# Nanobody mutations against a Tellurirhabdus DUF7683 protein

The target was a DUF7683 domain-containing protein from Tellurirhabdus.

Target sequence: MALDTEDPGPIQRVVSVFEKESSQFVKLIPLQHFSLEKYKATFDVPANDPSMHEFYEISPEHMPLFRDENIGFAFDEHIYYVECARIEKESSA

Starting nanobody (VHH), numbered sequentially along the chain: QVQLQESGGGLVQAGGSLRLSCAVSGITISYYFMYWYRQAPGKQRELVAIISSFGATKYADSAKGRFTISRDNTKNTVYLQMDNLKPEDTAVYYCNARTLYGDYWGQGTQVTVSS

The predicted pose of the binder on its target:
């Protein structure tokens, strides 16, 4: 019964992409330059999610955070979220 | 081999409730984004709800306030609690498991809501 602030093991921060009109899932894009400090300074992160494990919608004002990411944002067609994925360790059974 | 098996569908009157289950084998659901989708006759499959590998949830507008996605990692099972059902919720409901590299679907369970 771990709290959301407990160490989850290996993680990967991702951007999830959805079609704006249908809400259909398009893809997950791994973030290569995530910084919890910088992201928390930019997104409105509630006190009960201090490690940003929830979904955070990306808007045009957030673009400076993503300048070094290879993501082609098209906000007229897609909705984007910053999310956190847990990683199952390879070969460590 | 990976299998996702939905259950709990059926016939229910408008205003009623159903709880769908998705029993998963071959993968550990806590490493996957788990989804519920639905498809009504003659329509495209549409997203209903998501639960992330950390248990964070997101809902389509049509489901907000009425449906709740949840999971039990010890049973490797995902649920969809559907309350205040309406005839427009009639559809086949599908469970889907996804990572950066994997995409698995169940066979679906029929939900029929009569007025």
């Amino acid at each position: 019964m771990a709290l959301d602030t407990e160490d989850p093991g290996p993680i990967q921060r991702v951007v999830s992409v959805f079609e704006k009109e249908s809400s259909q899932f398009v893809k997950l894009i791994p973030l290569q330059h995530f910084s919890l400090e910088k992201y928390k300074a930019t997104f409105d992160v509630p006190a009960n999610d201090p490690s940003m494990h929830e979904f955070y919608e990306i808007s045009p004002e957030h673009m400076p955070l993503f300048r070094d990411e290879n993501i082609g944002f098209a906000f007229d067609e897609h909705i984007y979220y910053v999310e956190c994925a847990r990683i199952e360790k390879e070969s460590s059974a | 081999q990976v299998q996702l098996q939905e259950s709990g569908g059926g016939l229910v009157q408008a205003g009623g409730s159903l709880r769908l289950s998705c029993a998963v084998s071959g993968i550990t659901i806590s490493y996957y984004f788990m989804y519920w989708y639905r498809q009504a006759p003659g329509k495209q499959r549409e997203l209903v709800a998501i639960i992330s590998s950390f248990g964070a949830t997101k809902y389509a507008d049509s489901a907000k306030g009425r449906f709740t996605i949840s999971r039990d990692n010890t049973k490797n099972t995902v649920y969809l609690q559907m309350d205040n059902l309406k005839p427009e919720d009639t559809a086949v409901y599908y469970c889907n498991a996804r990572t950066l590299y994997g995409d698995y679907w169940g066979q679906g369970t029929q939900v029929t809501v009569s007025s």

All structures and outcomes here were computed by a structure prediction model, not measured, and real binding may differ.

## Design 1: L100->P

The nanobody's CDR3 residue L100, which rested against the target's L28 and P30, became proline. The design scored below the starting sequence, which remained the baseline. The model could not place this variant reliably. Proline is shorter than leucine and restricts the backbone, so it may have disturbed how CDR3 met this hydrophobic patch.

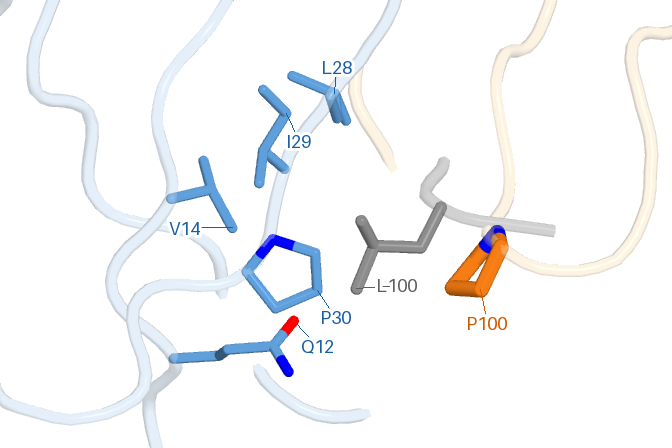
L100->P beside target L28 and P30, with the old side chain in gray, the new one in orange and target residues in blue. These views use one predicted model apiece and draw its polar contacts as dashes; the text follows the consensus of the predictions, so the two can differ.

## Design 2: S30->Y and T99->M

S30 in CDR1 only grazed target R86, and T99 in CDR3 only grazed target L28. Computed binding went up, and both mutations entered the baseline. Y30 lay against R86 and hydrogen-bonded to it, while M99 stayed marginal. Nanobody S53 gained a backbone hydrogen bond to R86 and lost its bond to the backbone of target C84. Tyrosine is a natural partner for arginine, but the gain could not be assigned to either mutation.

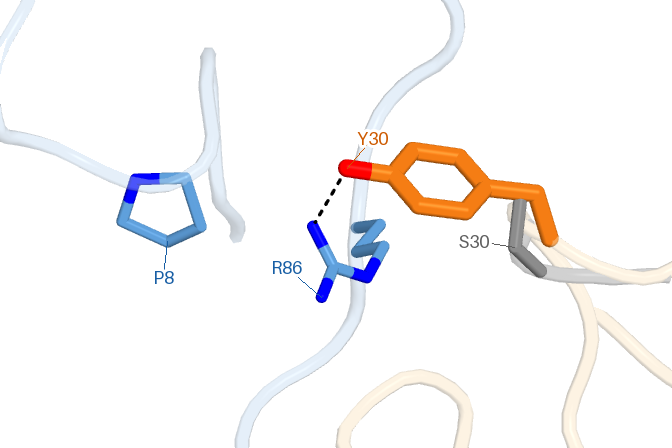
S30->Y near target P8 and R86.

## Design 3: Y31->P and F33->M

In CDR1, Y31 lay across target R86, I87 and E88, and F33 covered target E83, C84 and A85. This pair scored below the baseline and was dropped. P31 retained only E88, M33 no longer reached C84, and nanobody Y35 came away from target F25. Thinner coverage of the target was a plausible cause, with either mutation possibly responsible.

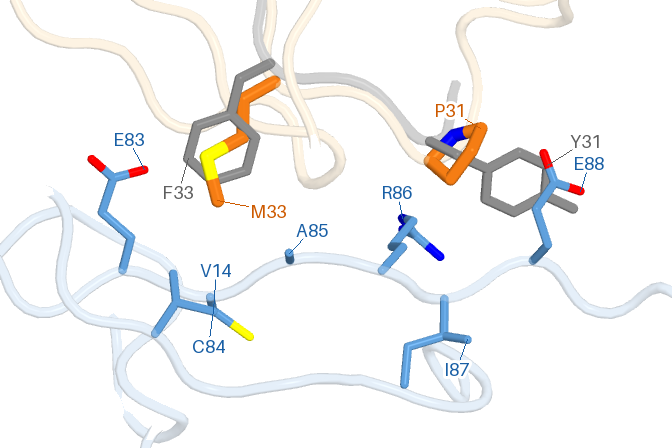
Y31->P and F33->M along target residues E83 to E88.

## Design 4: F54->H

The CDR2 ring of F54 nestled among target P8, I11, H53, C84 and R86. With histidine there, computed binding fell sharply, and no dependable docking emerged. Histidine is also aromatic, but it is smaller and more polar, which probably suited this partly hydrophobic pocket poorly.

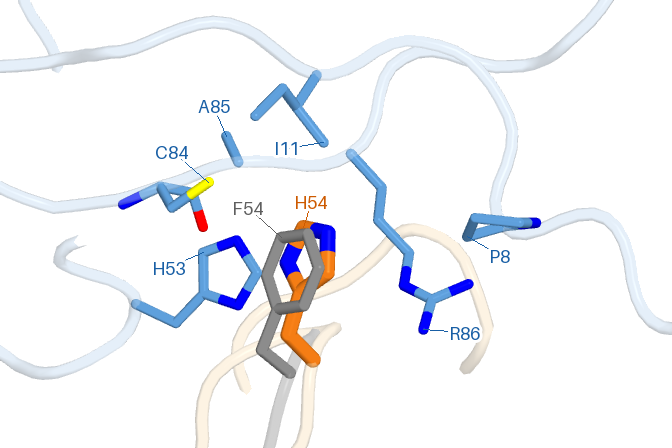
F54->H among target P8, I11, H53, C84 and R86.

## Design 5: S52->I and F54->L

CDR2 residue S52, which touched target F55, was mutated together with the pocket-filling F54. The result scored far below the baseline. I52 still met F55, while L54 kept target H53, C84 and R86 but fell short of P8 and I11. Nanobody F33 gained target L28, Y35 lost target F25, and the nanobody's R71 came near the similarly positive target R86. An underfilled pocket and charge repulsion may both have contributed.

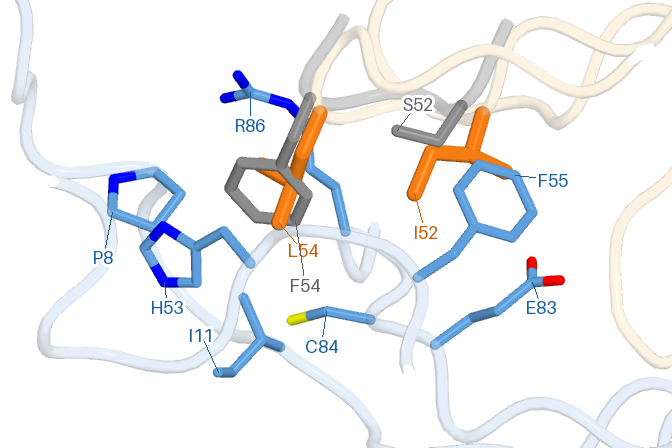
S52->I and F54->L with target I11, H53, F55, C84 and R86.

## Design 6: Y30->D

Nanobody Y30, which leaned on target R86 and hydrogen-bonded to it, became aspartate. Computed binding stayed about level, and the baseline kept tyrosine. D30 formed no salt bridge and hardly reached R86. The tyrosine's contacts therefore seemed to be worth less than their appearance in design 2 suggested.

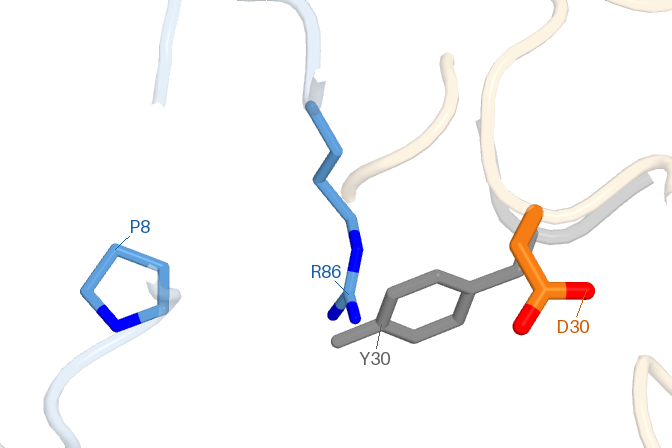
Y30->D near target P8 and R86.

## Design 7: F54->L

This time the nanobody's F54, between target P8, I11, H53, C84 and R86, became leucine with no accompanying mutation. The design scored below the baseline. L54 again missed P8 and I11, suggesting that hydrophobicity without the ring's reach was insufficient. The loss was smaller than in design 5, so S52->I had probably added a cost there.

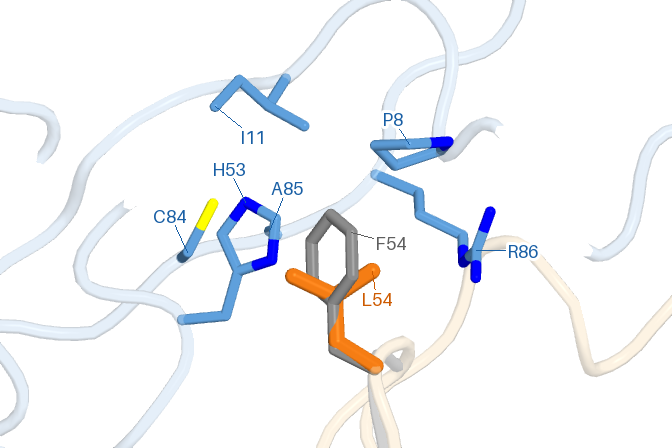
F54->L among target P8, I11, H53, C84 and R86.

## Design 8: F33->E

Glutamate replaced the nanobody's F33, which lay over the target strand at E83, C84 and A85. Computed binding rose sharply, and this design became the baseline. E33 gave up the ring's packing and sat near the negative E83, while nanobody Y31 lost target R86. These changes would ordinarily look unfavorable, so the contacts did not explain the gain.

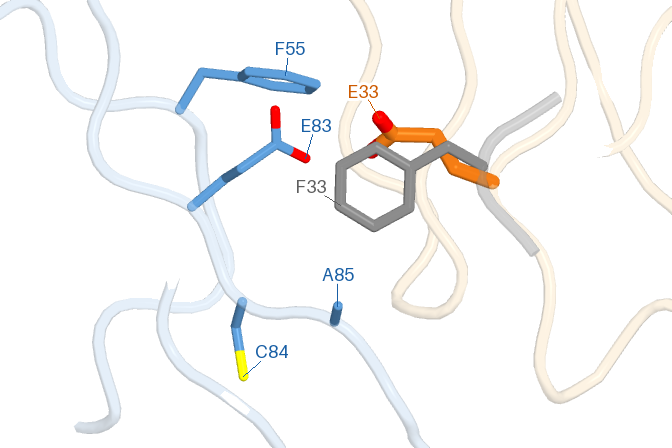
F33->E beside target F55, E83, C84 and A85.

## Design 9: A56->V and L100->A

A56 in CDR2 sat against the target loop residues E54 and F55, and L100 in CDR3 touched target P30. Together the mutations scored far below the baseline. V56 kept the same partners, but A100 left P30 and only brushed target Q12 and L28. Nanobody E33 picked up target F55, and Y35 lost target F25. As in design 1, removing leucine may have weakened the CDR3 contact, although crowding by valine was also possible.

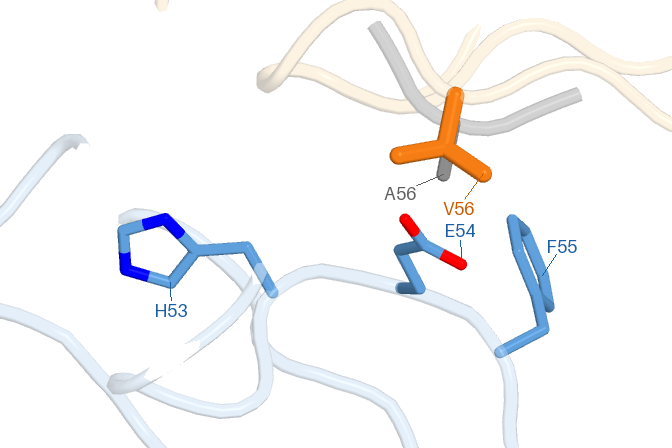
A56->V against target H53, E54 and F55.

## Design 10: K58->L and M99->N

K58 in CDR2 lay on the target's aromatic F55 and Y81, while M99 in CDR3 skimmed target L28 and E88. The design scored above the baseline and replaced it. L58 kept both aromatic partners, and N99 remained peripheral. Nanobody Y31 regained target R86, and L100 reached target V14. Leucine may have suited the rings by offering a compact, uncharged surface, but its effect was not separated from that of N99.

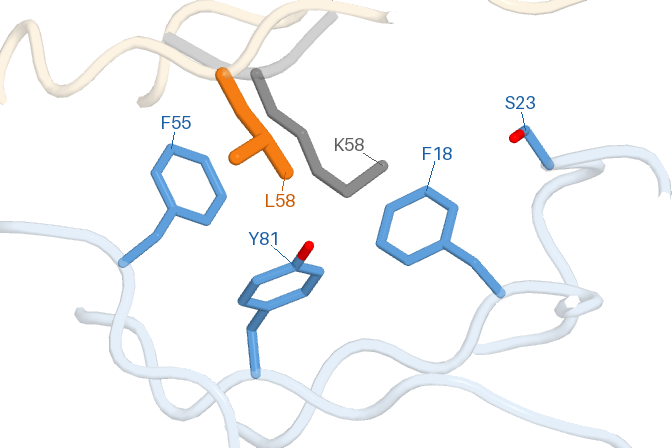
K58->L near target F18, S23, F55 and Y81.

## Design 11: L58->W

The newly adopted L58, in contact with target F55 and Y81, was enlarged to tryptophan. Computed binding dropped steeply, and the nanobody's position on the target became uncertain. The indole was probably too bulky for the space beside those rings.

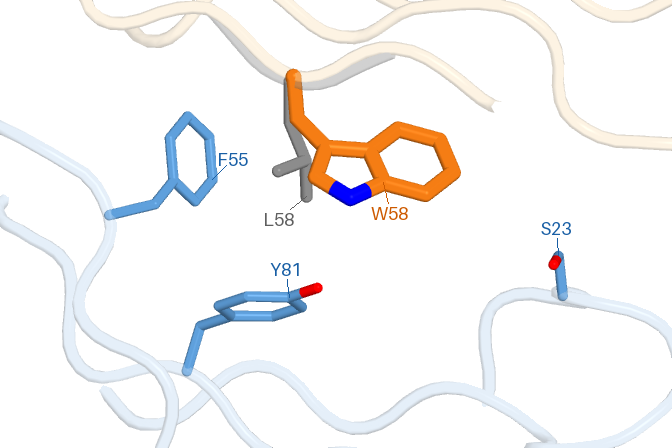
L58->W laid onto the baseline's pose, near target S23, F55 and Y81.

## Design 12: Y31->G and A56->N

These mutations removed the nanobody's Y31 ring from target R86, I87 and E88 and put an amide at A56, next to target E54 and F55. Computed binding went down. G31 scarcely touched R86. N56 kept its neighbors and added a hydrogen bond to the backbone of target H53, and nanobody T28 formed one to target E88. The new bonds may have failed to repay the lost tyrosine packing, or N56 may have carried its own cost.

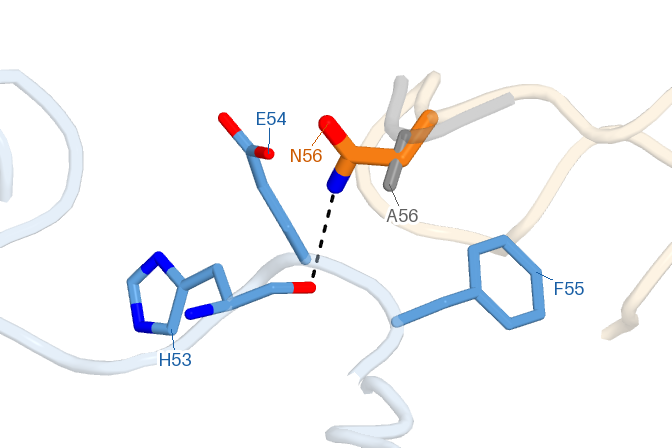
A56->N beside target H53, E54 and F55.

## Design 13: Y30->S and Y101->W

Nanobody Y30, bonded to target R86, reverted to serine, and CDR3 residue Y101, at the fringe of target I87, became tryptophan. The design scored about even with the baseline, which was retained. S30 made little contact with R86, W101 settled against I87, and nanobody L100 lost target Q12. The effects could have cancelled, but design 6 also suggested that position 30 was tolerant.

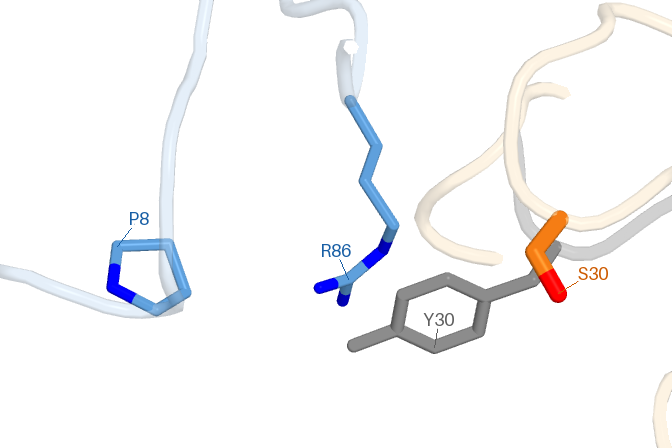
Y30->S near target P8 and R86.

## Design 14: F54->N

Nanobody F54, now contacting target I11, H53, C84 and R86, became asparagine. A large fall in computed binding followed. N54 held only C84, and the losses spread: nanobody Y31 left target R86, and L100 left target Q12 and V14. A small polar side chain apparently could not fill the pocket or steady the other loops.

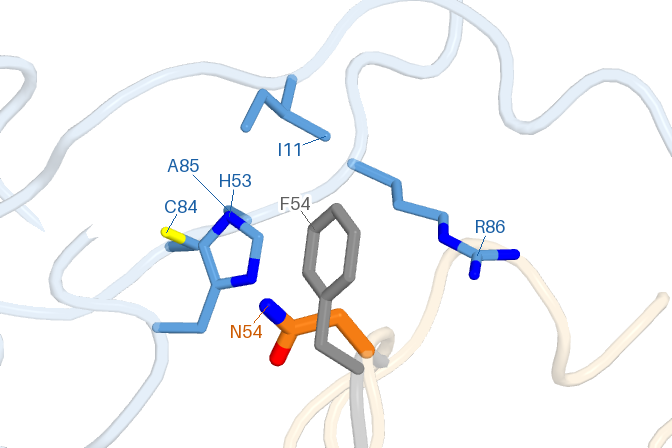
N54 in place of F54, among target I11, H53, C84 and R86.

## Design 15: E33->R and A56->T

Nanobody E33 touched target F55 and lay near target E83, while A56 rested on target E54 and F55. The pair landed far below the baseline. R33 formed a salt bridge with E83, and T56 hydrogen-bonded to the backbone of target H53 but lost F55. Nanobody Y31 also lost target R86, and L100 lost target V14 and P30. One or both larger side chains may have displaced the nanobody, costing more in packing than the polar bonds returned.

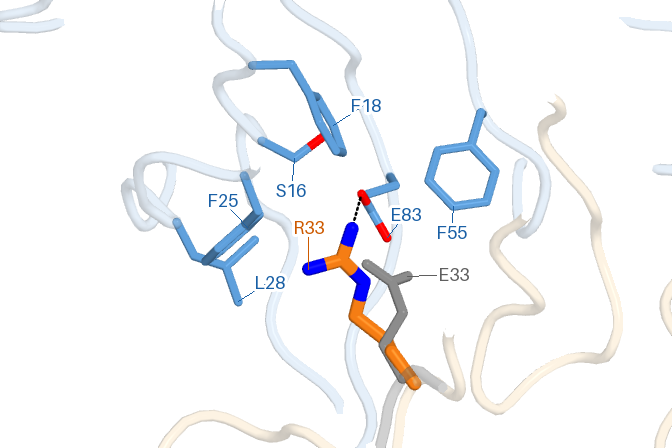
E33->R near target F25, L28, F55 and E83.

## Design 16: S53->D and L58->Y

In CDR2, S53 hugged target R86, with hydrogen bonds involving the backbone of each residue, and L58 lay on target F55 and Y81. Computed binding went down heavily, and the model found no convincing arrangement. Aspartate might complement arginine in charge, yet it could have disrupted serine's close fit. Tyrosine may equally have crowded position 58, as tryptophan seemed to.

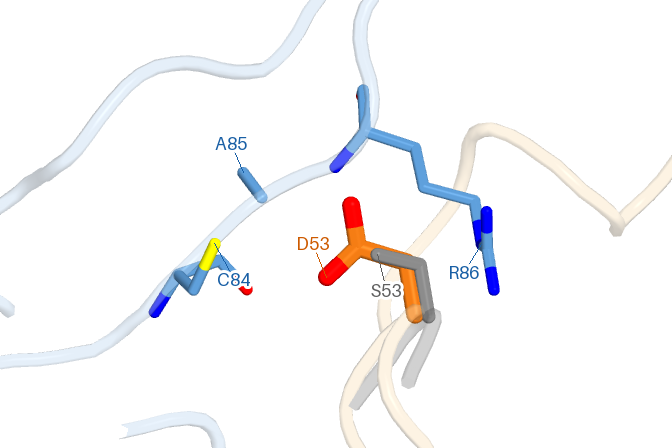
S53->D laid onto the baseline's pose, beside target C84, A85 and R86.

## Design 17: S53->R and F54->Y

Adjacent CDR2 residues were mutated: S53, bonded to target R86, and F54, seated among target I11, H53, C84 and R86. This design scored far below the baseline, again without a trustworthy placement. R53 would bring bulk and positive charge next to R86, and Y54 would add a hydroxyl to the pocket. Either could have accounted for the loss.

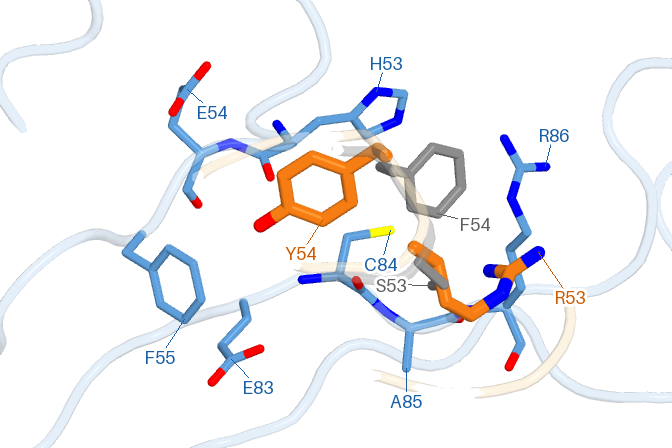
S53->R and F54->Y laid onto the baseline's pose, near target H53, F55, C84 and R86.

## Design 18: Y30->D and R98->D

Aspartate replaced both Y30, the CDR1 partner of target R86, and R98, which lay against target F25 from CDR3. Computed binding declined. D30 was nearly out of reach of R86, while D98 still touched F25. Nanobody S53 lost its backbone hydrogen bond to R86, and L100 lost target P30. Since Y30->D had been neutral on an earlier baseline, R98->D was the likelier cause, perhaps because a short acid complements an aromatic ring less well than arginine does.

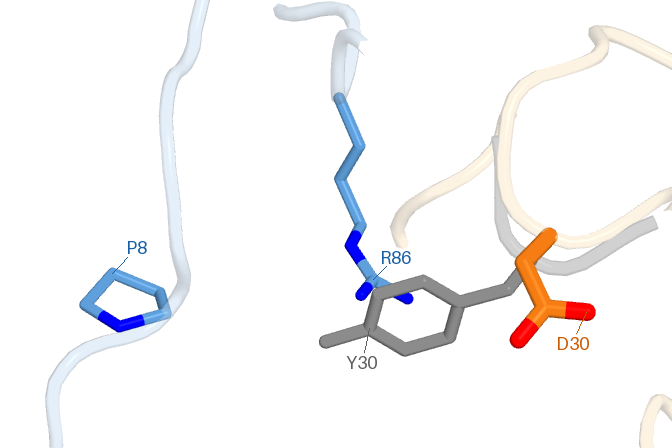
Y30->D with target P8 and R86.

## Design 19: E33->H and L58->F

Rings were introduced at nanobody E33, beside target F55 and E83, and at L58, on target F55 and Y81. The design scored below the baseline. H33 hydrogen-bonded to E83 and touched target A85, and F58 extended to target F18, while nanobody Y31 lost target R86. The added contacts did not account for the decline, though it fitted the earlier results with rings at both positions.

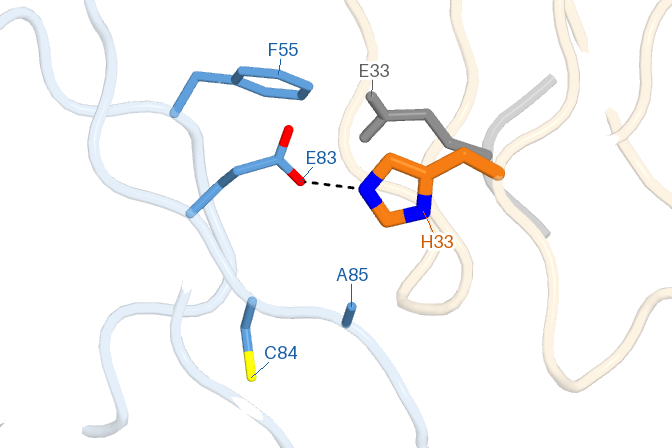
E33->H beside target F55, E83, C84 and A85.

## The best design

Design 10 was the best overall, carrying S30->Y, F33->E, K58->L and T99->N (by way of methionine). Its computed binding was far above that of the starting nanobody, and its interface was predicted with confidence.

Final sequence: QVQLQESGGGLVQAGGSLRLSCAVSGITIYYYEMYWYRQAPGKQRELVAIISSFGATLYADSAKGRFTISRDNTKNTVYLQMDNLKPEDTAVYYCNARNLYGDYWGQGTQVTVSS

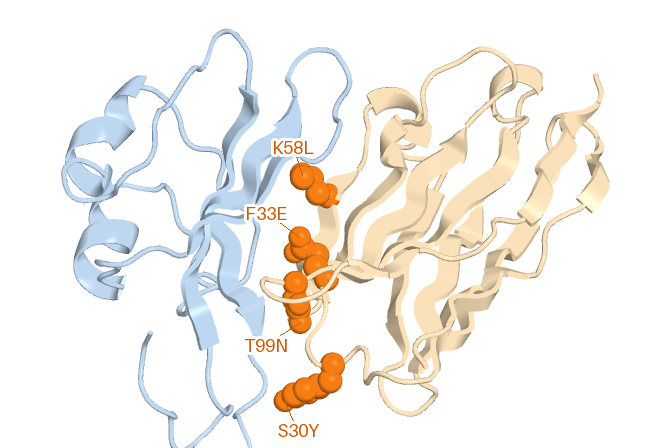
The final complex, with the target in pale blue, the nanobody in pale orange and the side chains that differ from the start as orange spheres.

## What the predictions favored on this target

The clearest preference was for phenylalanine at nanobody position 54, among target I11, H53, C84 and R86. Leucine, histidine and asparagine each lowered computed binding on their own. Around it, the predictions favored small residues: S52 on target F55, S53 bonded to target R86, and A56 against target E54 and F55. Larger replacements at those positions were tested only in pairs, but all of those designs scored lower.

Nanobody position 58 did best with leucine against target F55 and Y81, and designs with an aromatic residue there all lost ground. Position 33 favored glutamate, despite the nearby target E83 and for reasons the contacts left unclear.

The best design also kept Y31 across target R86, I87 and E88, R98 on target F25, and L100 on the target patch formed by Q12, V14, L28 and P30. Designs that shortened these side chains scored lower, though only position 100 was mutated alone. Position 30 appeared permissive.

The predictions argued against underfilling the pocket at position 54, adding bulk along CDR2, and trading existing packing for new polar bonds. A salt bridge to target E83 or a hydrogen bond to the backbone of target H53 was not enough to raise computed binding when packing elsewhere was lost.